The target was a nucleotidyltransferase domain-containing protein from Hyphomicrobiales: MKPRRRVETTAVDTEKLVRTLKRLRPALEAEGVSRLVVFGSRATGTAGPQSDLDIAIDVVPEARFSILDLIGVEHLLTDATGISANAFMLRSLDAPFRAEVDRKGIAVF

The starting binder was an antibody Fv: VH: QVQLVQSGAEVKKPGASVKVSCKAFGYTFTSHGMHWVRQAPGQGLEWVGWIQPESGFTRYAQKFQGRVTMTRDTSISTAYMELSRLRSDDTAVYYCARRGSRETKAMDSWGQGTMVTVSS VL: DIQMTQSPSSVSASVGDRVTIACQASQYVYNFLNWYQQRPGKAPQLLIYAITRLYSGVPSRFSGSGSGTDFTLTINSLQPEDFATYYCQQEFDLPVTFGGGTKLEIK

Structure prediction before any mutation:
């Protein structure tokens, strides 16, 4: 039945996604990124082929991370994965949403 | 030591295009954004745009949108800015400037500047 | 666009004087406020970033202060090599914008 195969395929796709994102760690750390979390449908296994890649990030305390940096992260992620990325600062999320990302997200690093 | 070396001065007629190069030394080129900033004679600094060398992604000031193209060649650590349909008020020194990483994020290293003169 | 307004546009001072230069942003820029020095005929150089942080090699007679929208560059005990034009710059939002500059002339 397709639902079970979809779940197994999604798990394999998630592993490939995480591996791809891990390769970007040196570039992201150079910009001050200290944590990268996949959330949304790609983290919960409900993503379709057209689903965005939702990413939450933290930065080291000394990083000055402006909108230019966030836009840069989105395009770096999109270019590397082929999936349209939406990047968010974890500290900019309201507390309930941030807690949900921390609980149900997939920490890449 | 970080160093940015730009191509030489250019004299152009209105309607032509110019392409300025900026070769980077002393750091990992793809780890830093690159700004382009211009300065007309006797005037202040004006941001033209920015490129992220790893991805090639760009942002331009609206007044240059449609006339400017920023590119890079990561194999030779070189950024480029091309400005088309030149007008006399494009006469300026054009600077490349590296964006600092992590805590700095300011334009922490500048090229020597490239004078572009547009005259009939 | 975030407009950056500097004052004064020029100032004359003597060696040893204390000089202050003001910069005002039209919107809140948090700590994404930088200062540059441009000596005649030279490229700009980073002086101060994040409002108050001296860039490497900048003499301690330079200091920055302020918050939000109102910022000040201070030069204590002015030296002959401080003859230059000074620019503030914000990078909180696009487009990146500079103040109009303050030309410092040494008497």
């Amino acid at each position: 039945m397709k639902p079970r195969r979809r779940v197994e395929t999604t798990a394999v796709d998630t592993e490939k996604l995480v591996r791809t994102l891990k390769r970007l760690r040196p570039a992201l750390e150079a910009e001050g990124v200290s944590r990268l979390v996949v959330f949304g449908s790609r983290a919960t296994g409900t993503a379709g082929p057209q689903s965005d890649l939702d990413i939450a990030i933290d930065v080291v305390p000394e990083a000055r991370f402006s909108i230019l940096d966030l836009i840069g992260v989105e395009h770096l992620l999109t270019d590397a994965t082929g999936i349209s990325a939406n990047a968010f600062m974890l500290r900019s999320l309201d507390a309930p949403f941030r807690a949900e990302v921390d609980r149900k997200g997939i920490a890449v690093f | 030591q970080v160093q940015l070396v730009q191509s030489g001065a250019e004299v152009k007629k209105p309607g032509a295009s110019v392409k300025v190069s900026c070769k980077a030394f002393g750091y990992t080129f793809t780890s830093h954004g690159m700004h382009w900033v211009r300065q007309a004679p006797g005037q202040g600094l004006e941001w033209v745009g920015w490129i992220q060398p790893e991805s090639g992604f760009t942002r331009y000031a609206q007044k240059f949108q449609g006339r400017v193209t920023m590119t890079r060649d990561t194999s030779i650590s070189t950024a480029y800015m091309e400005l088309s349909r030149l007008r006399s008020d494009d006469t300026a020194v054009y600077y490349c400037a590296r964006r600092g990483s992590r805590e700095t994020k300011a334009m922490d290293s500048w090229g020597q500047g490239t004078m572009v003169t547009v005259s009939s | 666009d975030i407009q950056m307004t500097q004052s004064p546009s020029s100032v004359s001072a003597s060696v040893g004087d204390r000089v202050t230069i003001a910069c005002q942003a039209s919107q809140y820029v948090y700590n994404f406020l930088n200062w540059y020095q441009q000596r005649p005929g030279k490229a700009p150089q980073l002086l101060i970033y994040a409002i108050t942080r001296l860039y490497s090699g900048v003499p301690s007679r330079f200091s920055g202060s302020g918050s939000g929208t109102d910022f000040t560059l201070t030069i204590n005990s002015l030296q002959p090599e401080d003859f230059a034009t000074y620019y503030c710059q914000q990078e909180f939002d696009l487009p990146v914008t500079f103040g109009g500059g303050t030309k410092l002339e040494i008497k």

The site comprised helical residues A30, I67, L68, D69, I71, G72 and H75 and loop residues R64, F65 and S66. Target residues carry no prefix, while binder residues are marked H: (heavy) or L: (light) and numbered sequentially along each chain. All structures and binding effects here were computed, not measured.

The first design changed F to L at position H:57, and we would expect stronger binding than from the start. The starting antibody had no reliable pose, whereas this one settled with its CDR-H2 leucine against I71 and H75. A smaller, branched side chain may have fitted that helical surface better than a ring. This became the current lead.

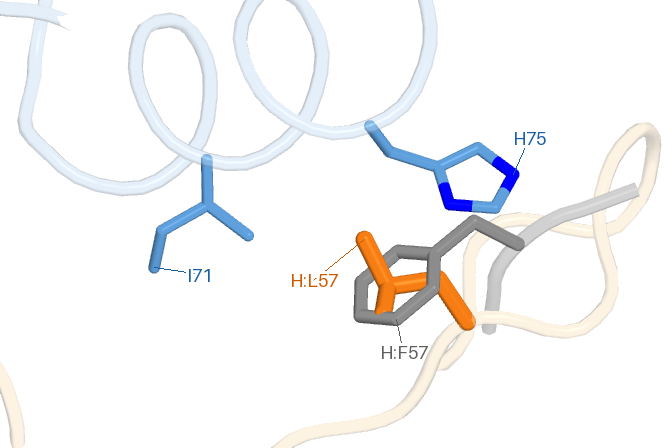
F to L at H:57, with the old side chain gray, the new one orange, and target residues I71 and H75 blue. Here and below, any dashes link polar atoms that lie close in one sampled model; the discussion ignores those that don't recur across predictions.

With R to I at position H:102, predicted affinity declined relative to the lead. Both versions of this CDR-H3 residue only grazed A30, E31 and R64, so the contacts explained little. Losing a positive charge near E31 may have mattered.

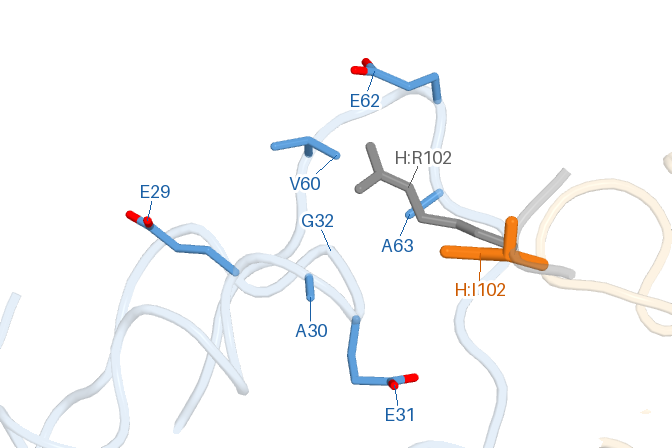
R to I at H:102, with target residues including A30, E31 and E62.

Pairing S to E at position H:55 with E to L at position L:91 seemed to hurt modelled binding. H:E55 kept serine's packing on H75 and added a hydrogen bond, but sat near the like-charged D79. In CDR-L3, leucine gave up glutamate's hydrogen bond to S66 and most of its contact with L68, and H:R99 also lost its bond to S66. Either change could have been responsible.

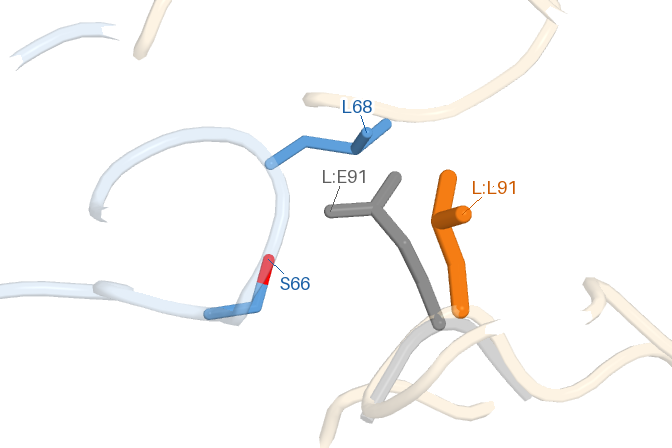
E to L at L:91, with target residues S66 and L68.

The next design combined R to H at position H:99, K to N at H:105, N to D at L:31 and E to Y at L:91. One would expect it to bind more weakly than the lead. Salt bridges formed from L:D31 to R64 and from H:R102 to E31. However, H:99 and H:105 lost their bridges to D69, and H:99 and L:91 their hydrogen bonds to S66, which plausibly outweighed the gains.

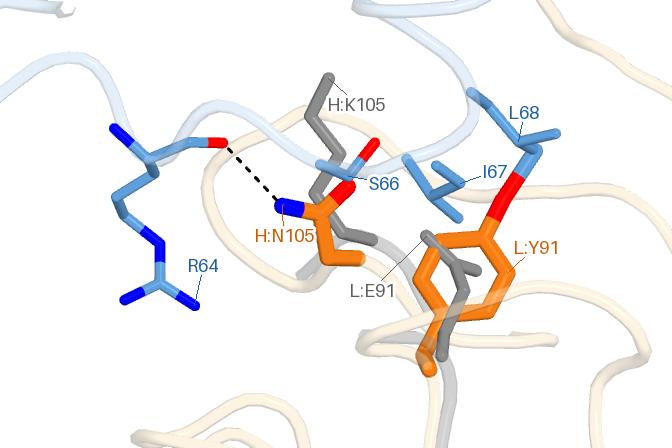
E to Y at L:91 and K to N at H:105, with the old binder overlaid on the new pose beside target residues R64, S66, I67 and L68.

For R to H at position H:99 alone, the prediction was greatly weakened binding. This CDR-H3 arginine had bonded to S66, rested on L68 and paired with D69, and with histidine no dependable pose emerged. Histidine is shorter and mostly neutral, and probably could not replace those interactions without help from other changes.

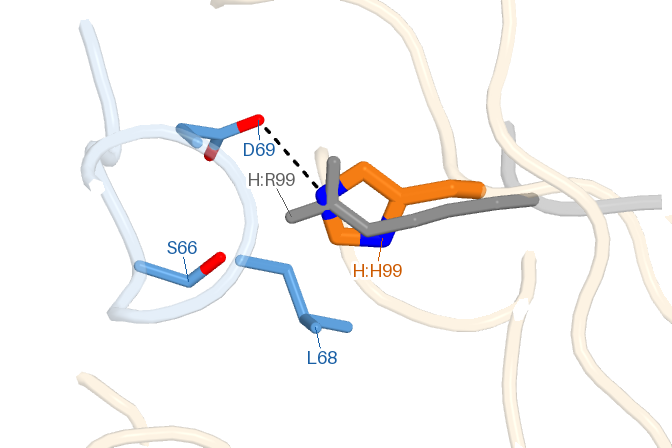
R to H at H:99, with target residues S66, L68 and D69.

For W to K at position H:50, S to N at H:55, R to K at H:102 and D to L at L:93, we would expect binding far weaker than the lead's. The antibody could no longer be placed with confidence. H:W50 had covered L68 and H:S55 had met H75, while the other two made only glancing contact. A charge beside hydrophobic L68 was a reasonable suspect, though not isolated here.

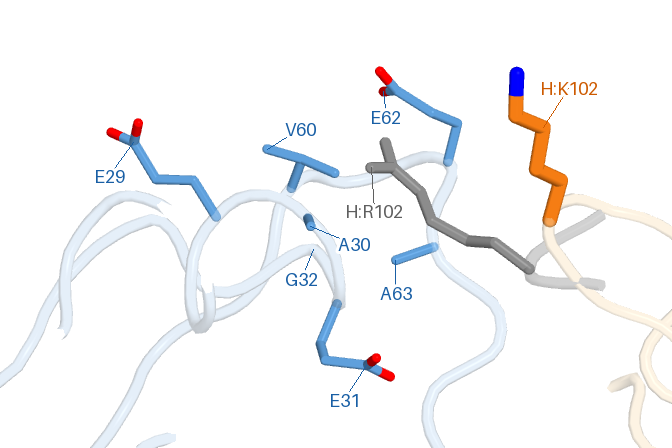
R to K at H:102, overlaid on the lead's pose, with target residues including A30 and E31.

With H to W at position H:35, L to M at H:57, R to E at H:102 and N to M at L:34, predicted affinity fell sharply. The pose became uncertain. In the lead, H:H35 had skimmed L68, H:L57 had lain against I71 and H75, and L:N34 had hydrogen-bonded to R64. Crowding by tryptophan or repulsion between H:E102 and E31 might have contributed.

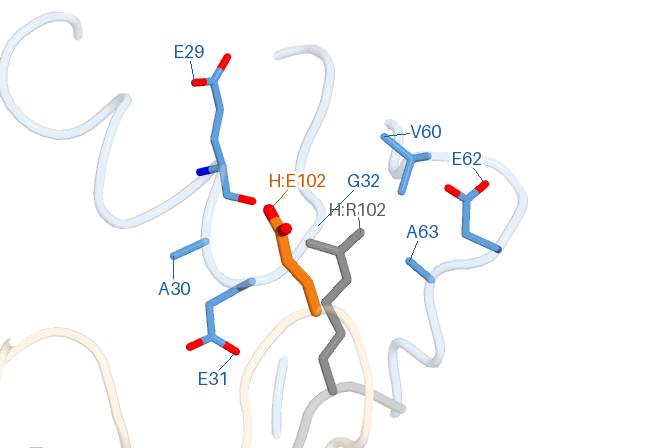
R to E at H:102, with target residues including E29, E31 and E62.

Changing R to F at position H:59 appeared to hurt predicted binding. The CDR-H2 arginine had leaned on I71, and phenylalanine yielded no convincing pose. A rigid ring may have been a poor substitute for a flexible chain with a charged tip.

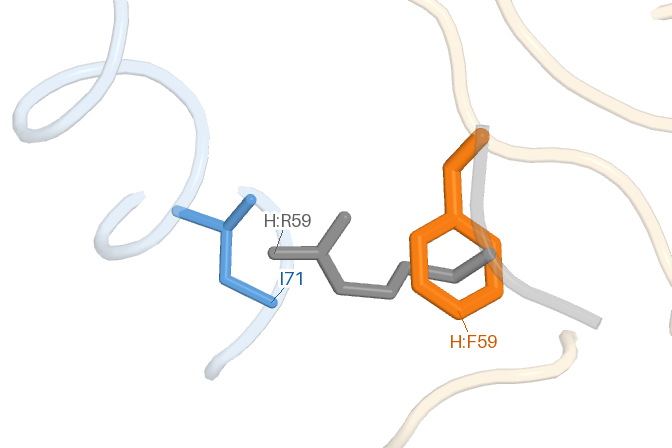
R to F at H:59, with target residue I71.

After L to V at position L:94, one would expect binding about as tight as the lead's. Both branched side chains packed against I67 and L68. Nearby, L:F92 and L:D93 gained contact with I67, and the bond from L:E91 to S66 gave way to one involving backbone. The change was not carried forward.

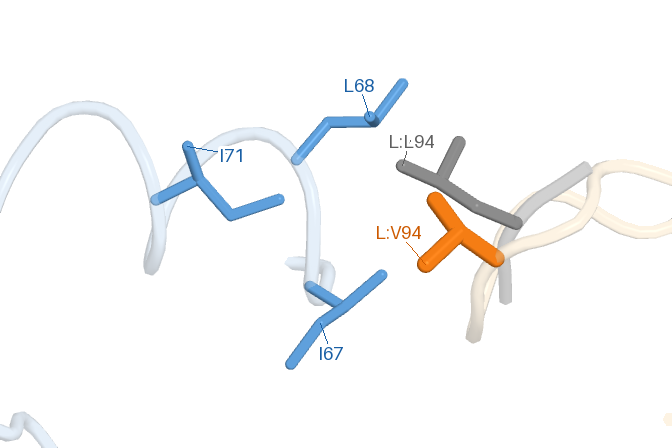
L to V at L:94, with target residues I67, L68 and I71.

For W to L at position H:50, the computed verdict was much weaker binding. Tryptophan had pressed against L68, and leucine left no trustworthy pose. Since leucine is also hydrophobic, the broad aromatic face was probably what mattered.

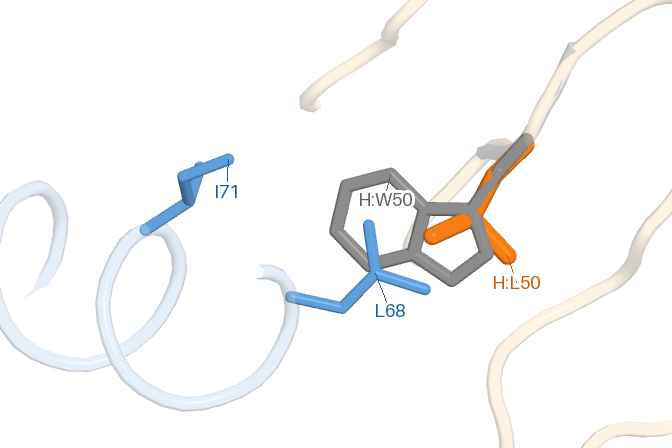
W to L at H:50, overlaid on the lead's pose, with target residues L68 and I71.

With R to M at position H:59, we would expect far weaker binding than the lead's. Arginine's contact with I71 gave way to an uncertain pose. Methionine is flexible yet fared poorly, like phenylalanine, suggesting that arginine's charge or reach mattered, although it had shown no salt bridge to the target.

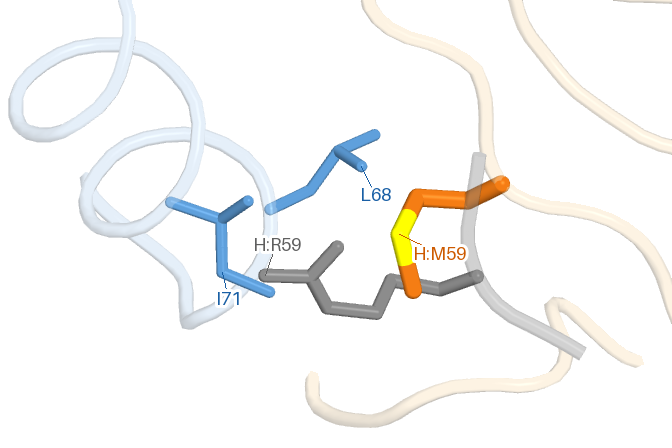
R to M at H:59, with target residues L68 and I71.

When K to W at position H:105 accompanied A to E at position L:50, predicted affinity dropped steeply. Both original residues had packed against R64, and the lysine had also paired with D69. No reliable pose remained. Losing that pair or crowding R64 could have explained this, but the changes were not separated.

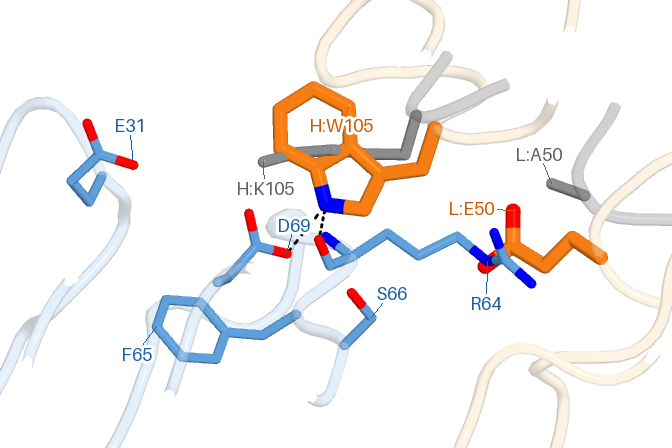
K to W at H:105 and A to E at L:50, with target residues including R64 and D69.

Changing L to M at position L:94 seemed to weaken modelled binding. Methionine kept the contacts with I67 and L68 and also reached I71, so the contacts did not explain the decline. Given valine's result, this position may have preferred a compact, branched side chain.

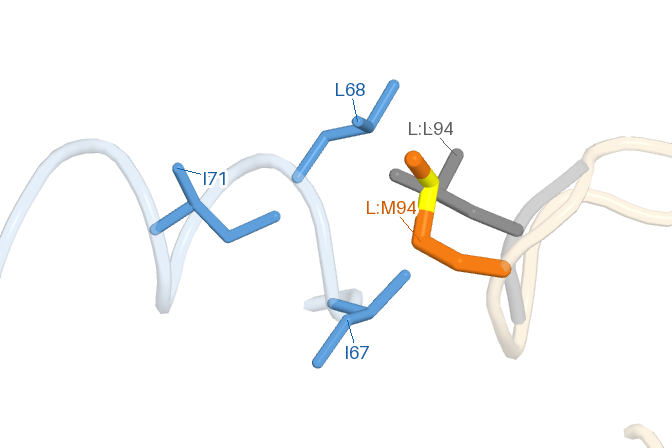
L to M at L:94, with target residues I67, L68 and I71.

With F to N at position L:92, one would expect tighter binding than the lead's. The CDR-L3 phenylalanine had only brushed S66 and I67, and asparagine brushed I67 alone, leaving no clear explanation in the contacts. Perhaps a small polar group suited the loop better than an underused ring. This became the current lead.

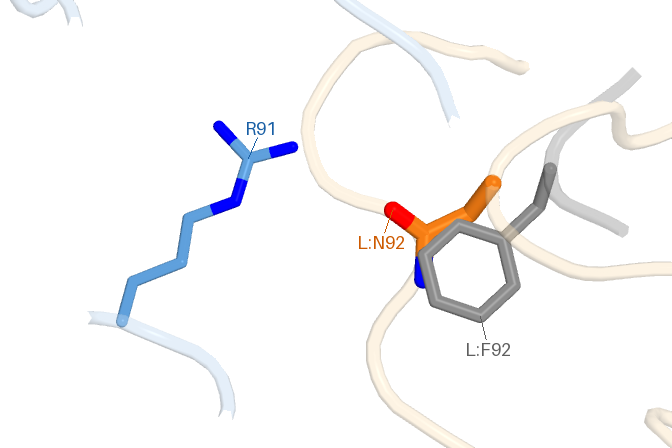
F to N at L:92, with target residue R91.

For Q to H at position H:52, the prediction was weaker binding than the new lead's. Glutamine had lightly touched G72, whereas histidine made no lasting contact. The ring may have fitted less well beside the helix, though so faint a contact was thin evidence.

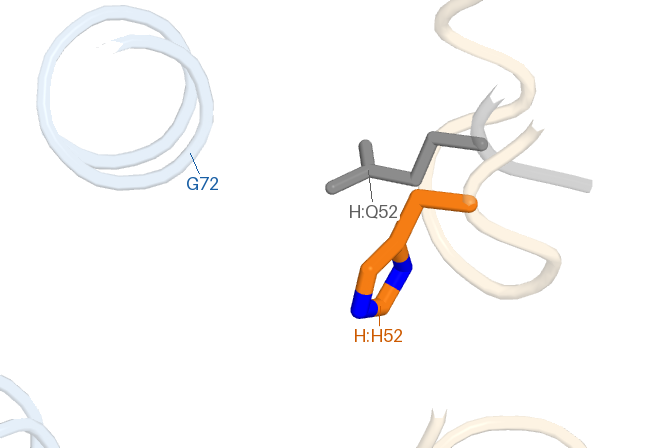
Q to H at H:52, with target residue G72.

For R to K at position H:102 with V to F at position L:96, we would expect stronger binding than the lead's. Lysine kept the hydrogen bond that arginine had by then formed to the backbone of A30. Phenylalanine reached I67 and L68, where valine had made no steady contact, while L:E91 lost its hold on S66 and L68. The added hydrophobic packing was a plausible cause, but was not tested alone. Both changes were carried forward.

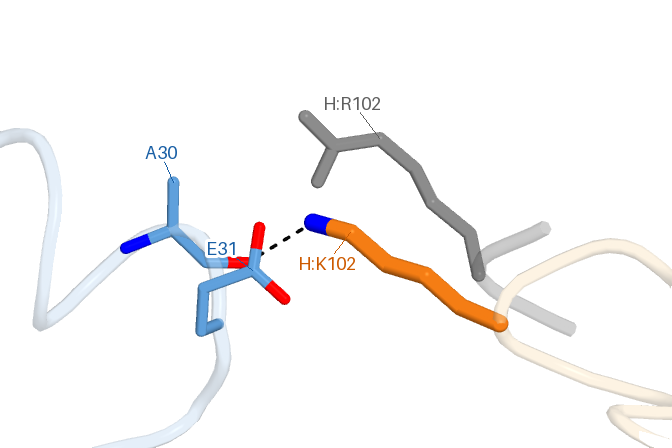
R to K at H:102, with target residues A30 and E31.

With R to D at position H:99, Y to D at L:30, N to D at L:31 and N to S at L:34, predicted affinity improved over the lead. In CDR-L1, L:D31 turned a faint contact with R64 into a salt bridge and a backbone hydrogen bond, while L:D30 and L:S34 had no steady partner. H:D99 gave up arginine's links to S66 and D69 and merely grazed L68, and R64 lost its packing with L:A50 and its backbone bond to H:K105. Better charge pairing with R64 may have compensated, though no single change could be credited. All four were kept.

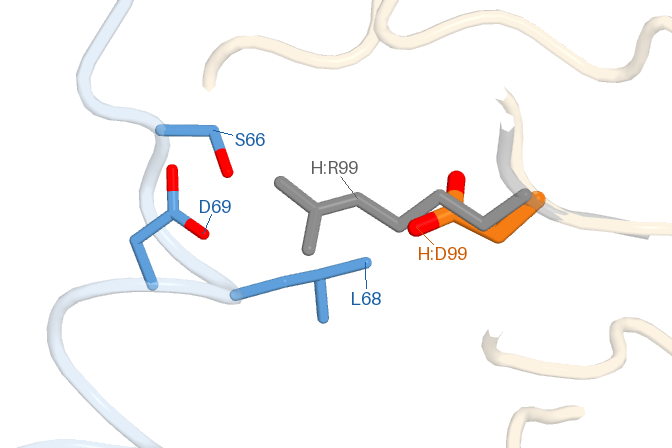
R to D at H:99, with target residues S66, L68 and D69.

That design was the best overall, with far better predicted binding than the start and an interface modelled with moderate confidence: VH: QVQLVQSGAEVKKPGASVKVSCKAFGYTFTSHGMHWVRQAPGQGLEWVGWIQPESGLTRYAQKFQGRVTMTRDTSISTAYMELSRLRSDDTAVYYCARDGSKETKAMDSWGQGTMVTVSS VL: DIQMTQSPSSVSASVGDRVTIACQASQYVDDFLSWYQQRPGKAPQLLIYAITRLYSGVPSRFSGSGSGTDFTLTINSLQPEDFATYYCQQENDLPFTFGGGTKLEIK

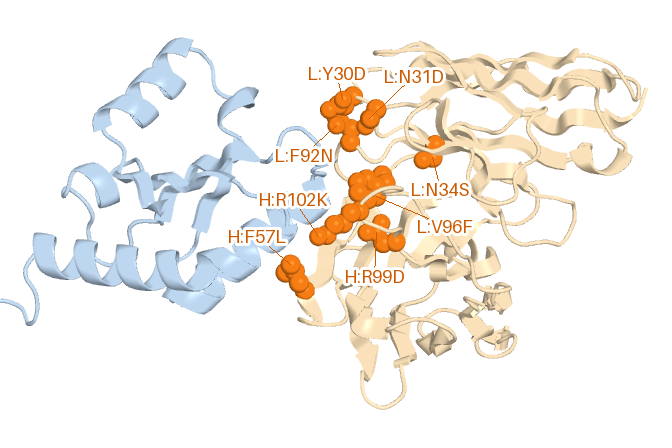
The final complex, with the target pale blue, the binder pale orange and side chains that differ from the start as orange spheres.

Overall, the predictions favored hydrophobic cover for the target's helical patch: tryptophan at H:50 on L68, leucine at H:57 on I71 and H75, and leucine or valine at L:94 on I67. They also preferred arginine at H:59, glutamine at H:52 and asparagine at L:92. The best design extended that cover with L:F96 on I67 and L68, H:S55 on H75, and L:F32 along R64, F65 and S66. Its polar contacts came from an acid at L:31 facing R64, lysine at H:105 facing D69, lysine at H:102 bonding to A30, and backbone hydrogen bonds linking H:E103 and H:T104 with R64.

As single changes, the predictions disfavored leucine at H:50, hydrophobic replacements at H:59 or H:102, methionine at L:94, and histidine at H:52 or H:99, although H:R99 was dispensable when aspartate arrived alongside the CDR-L1 changes. Extra contacts alone did not ensure better predicted binding.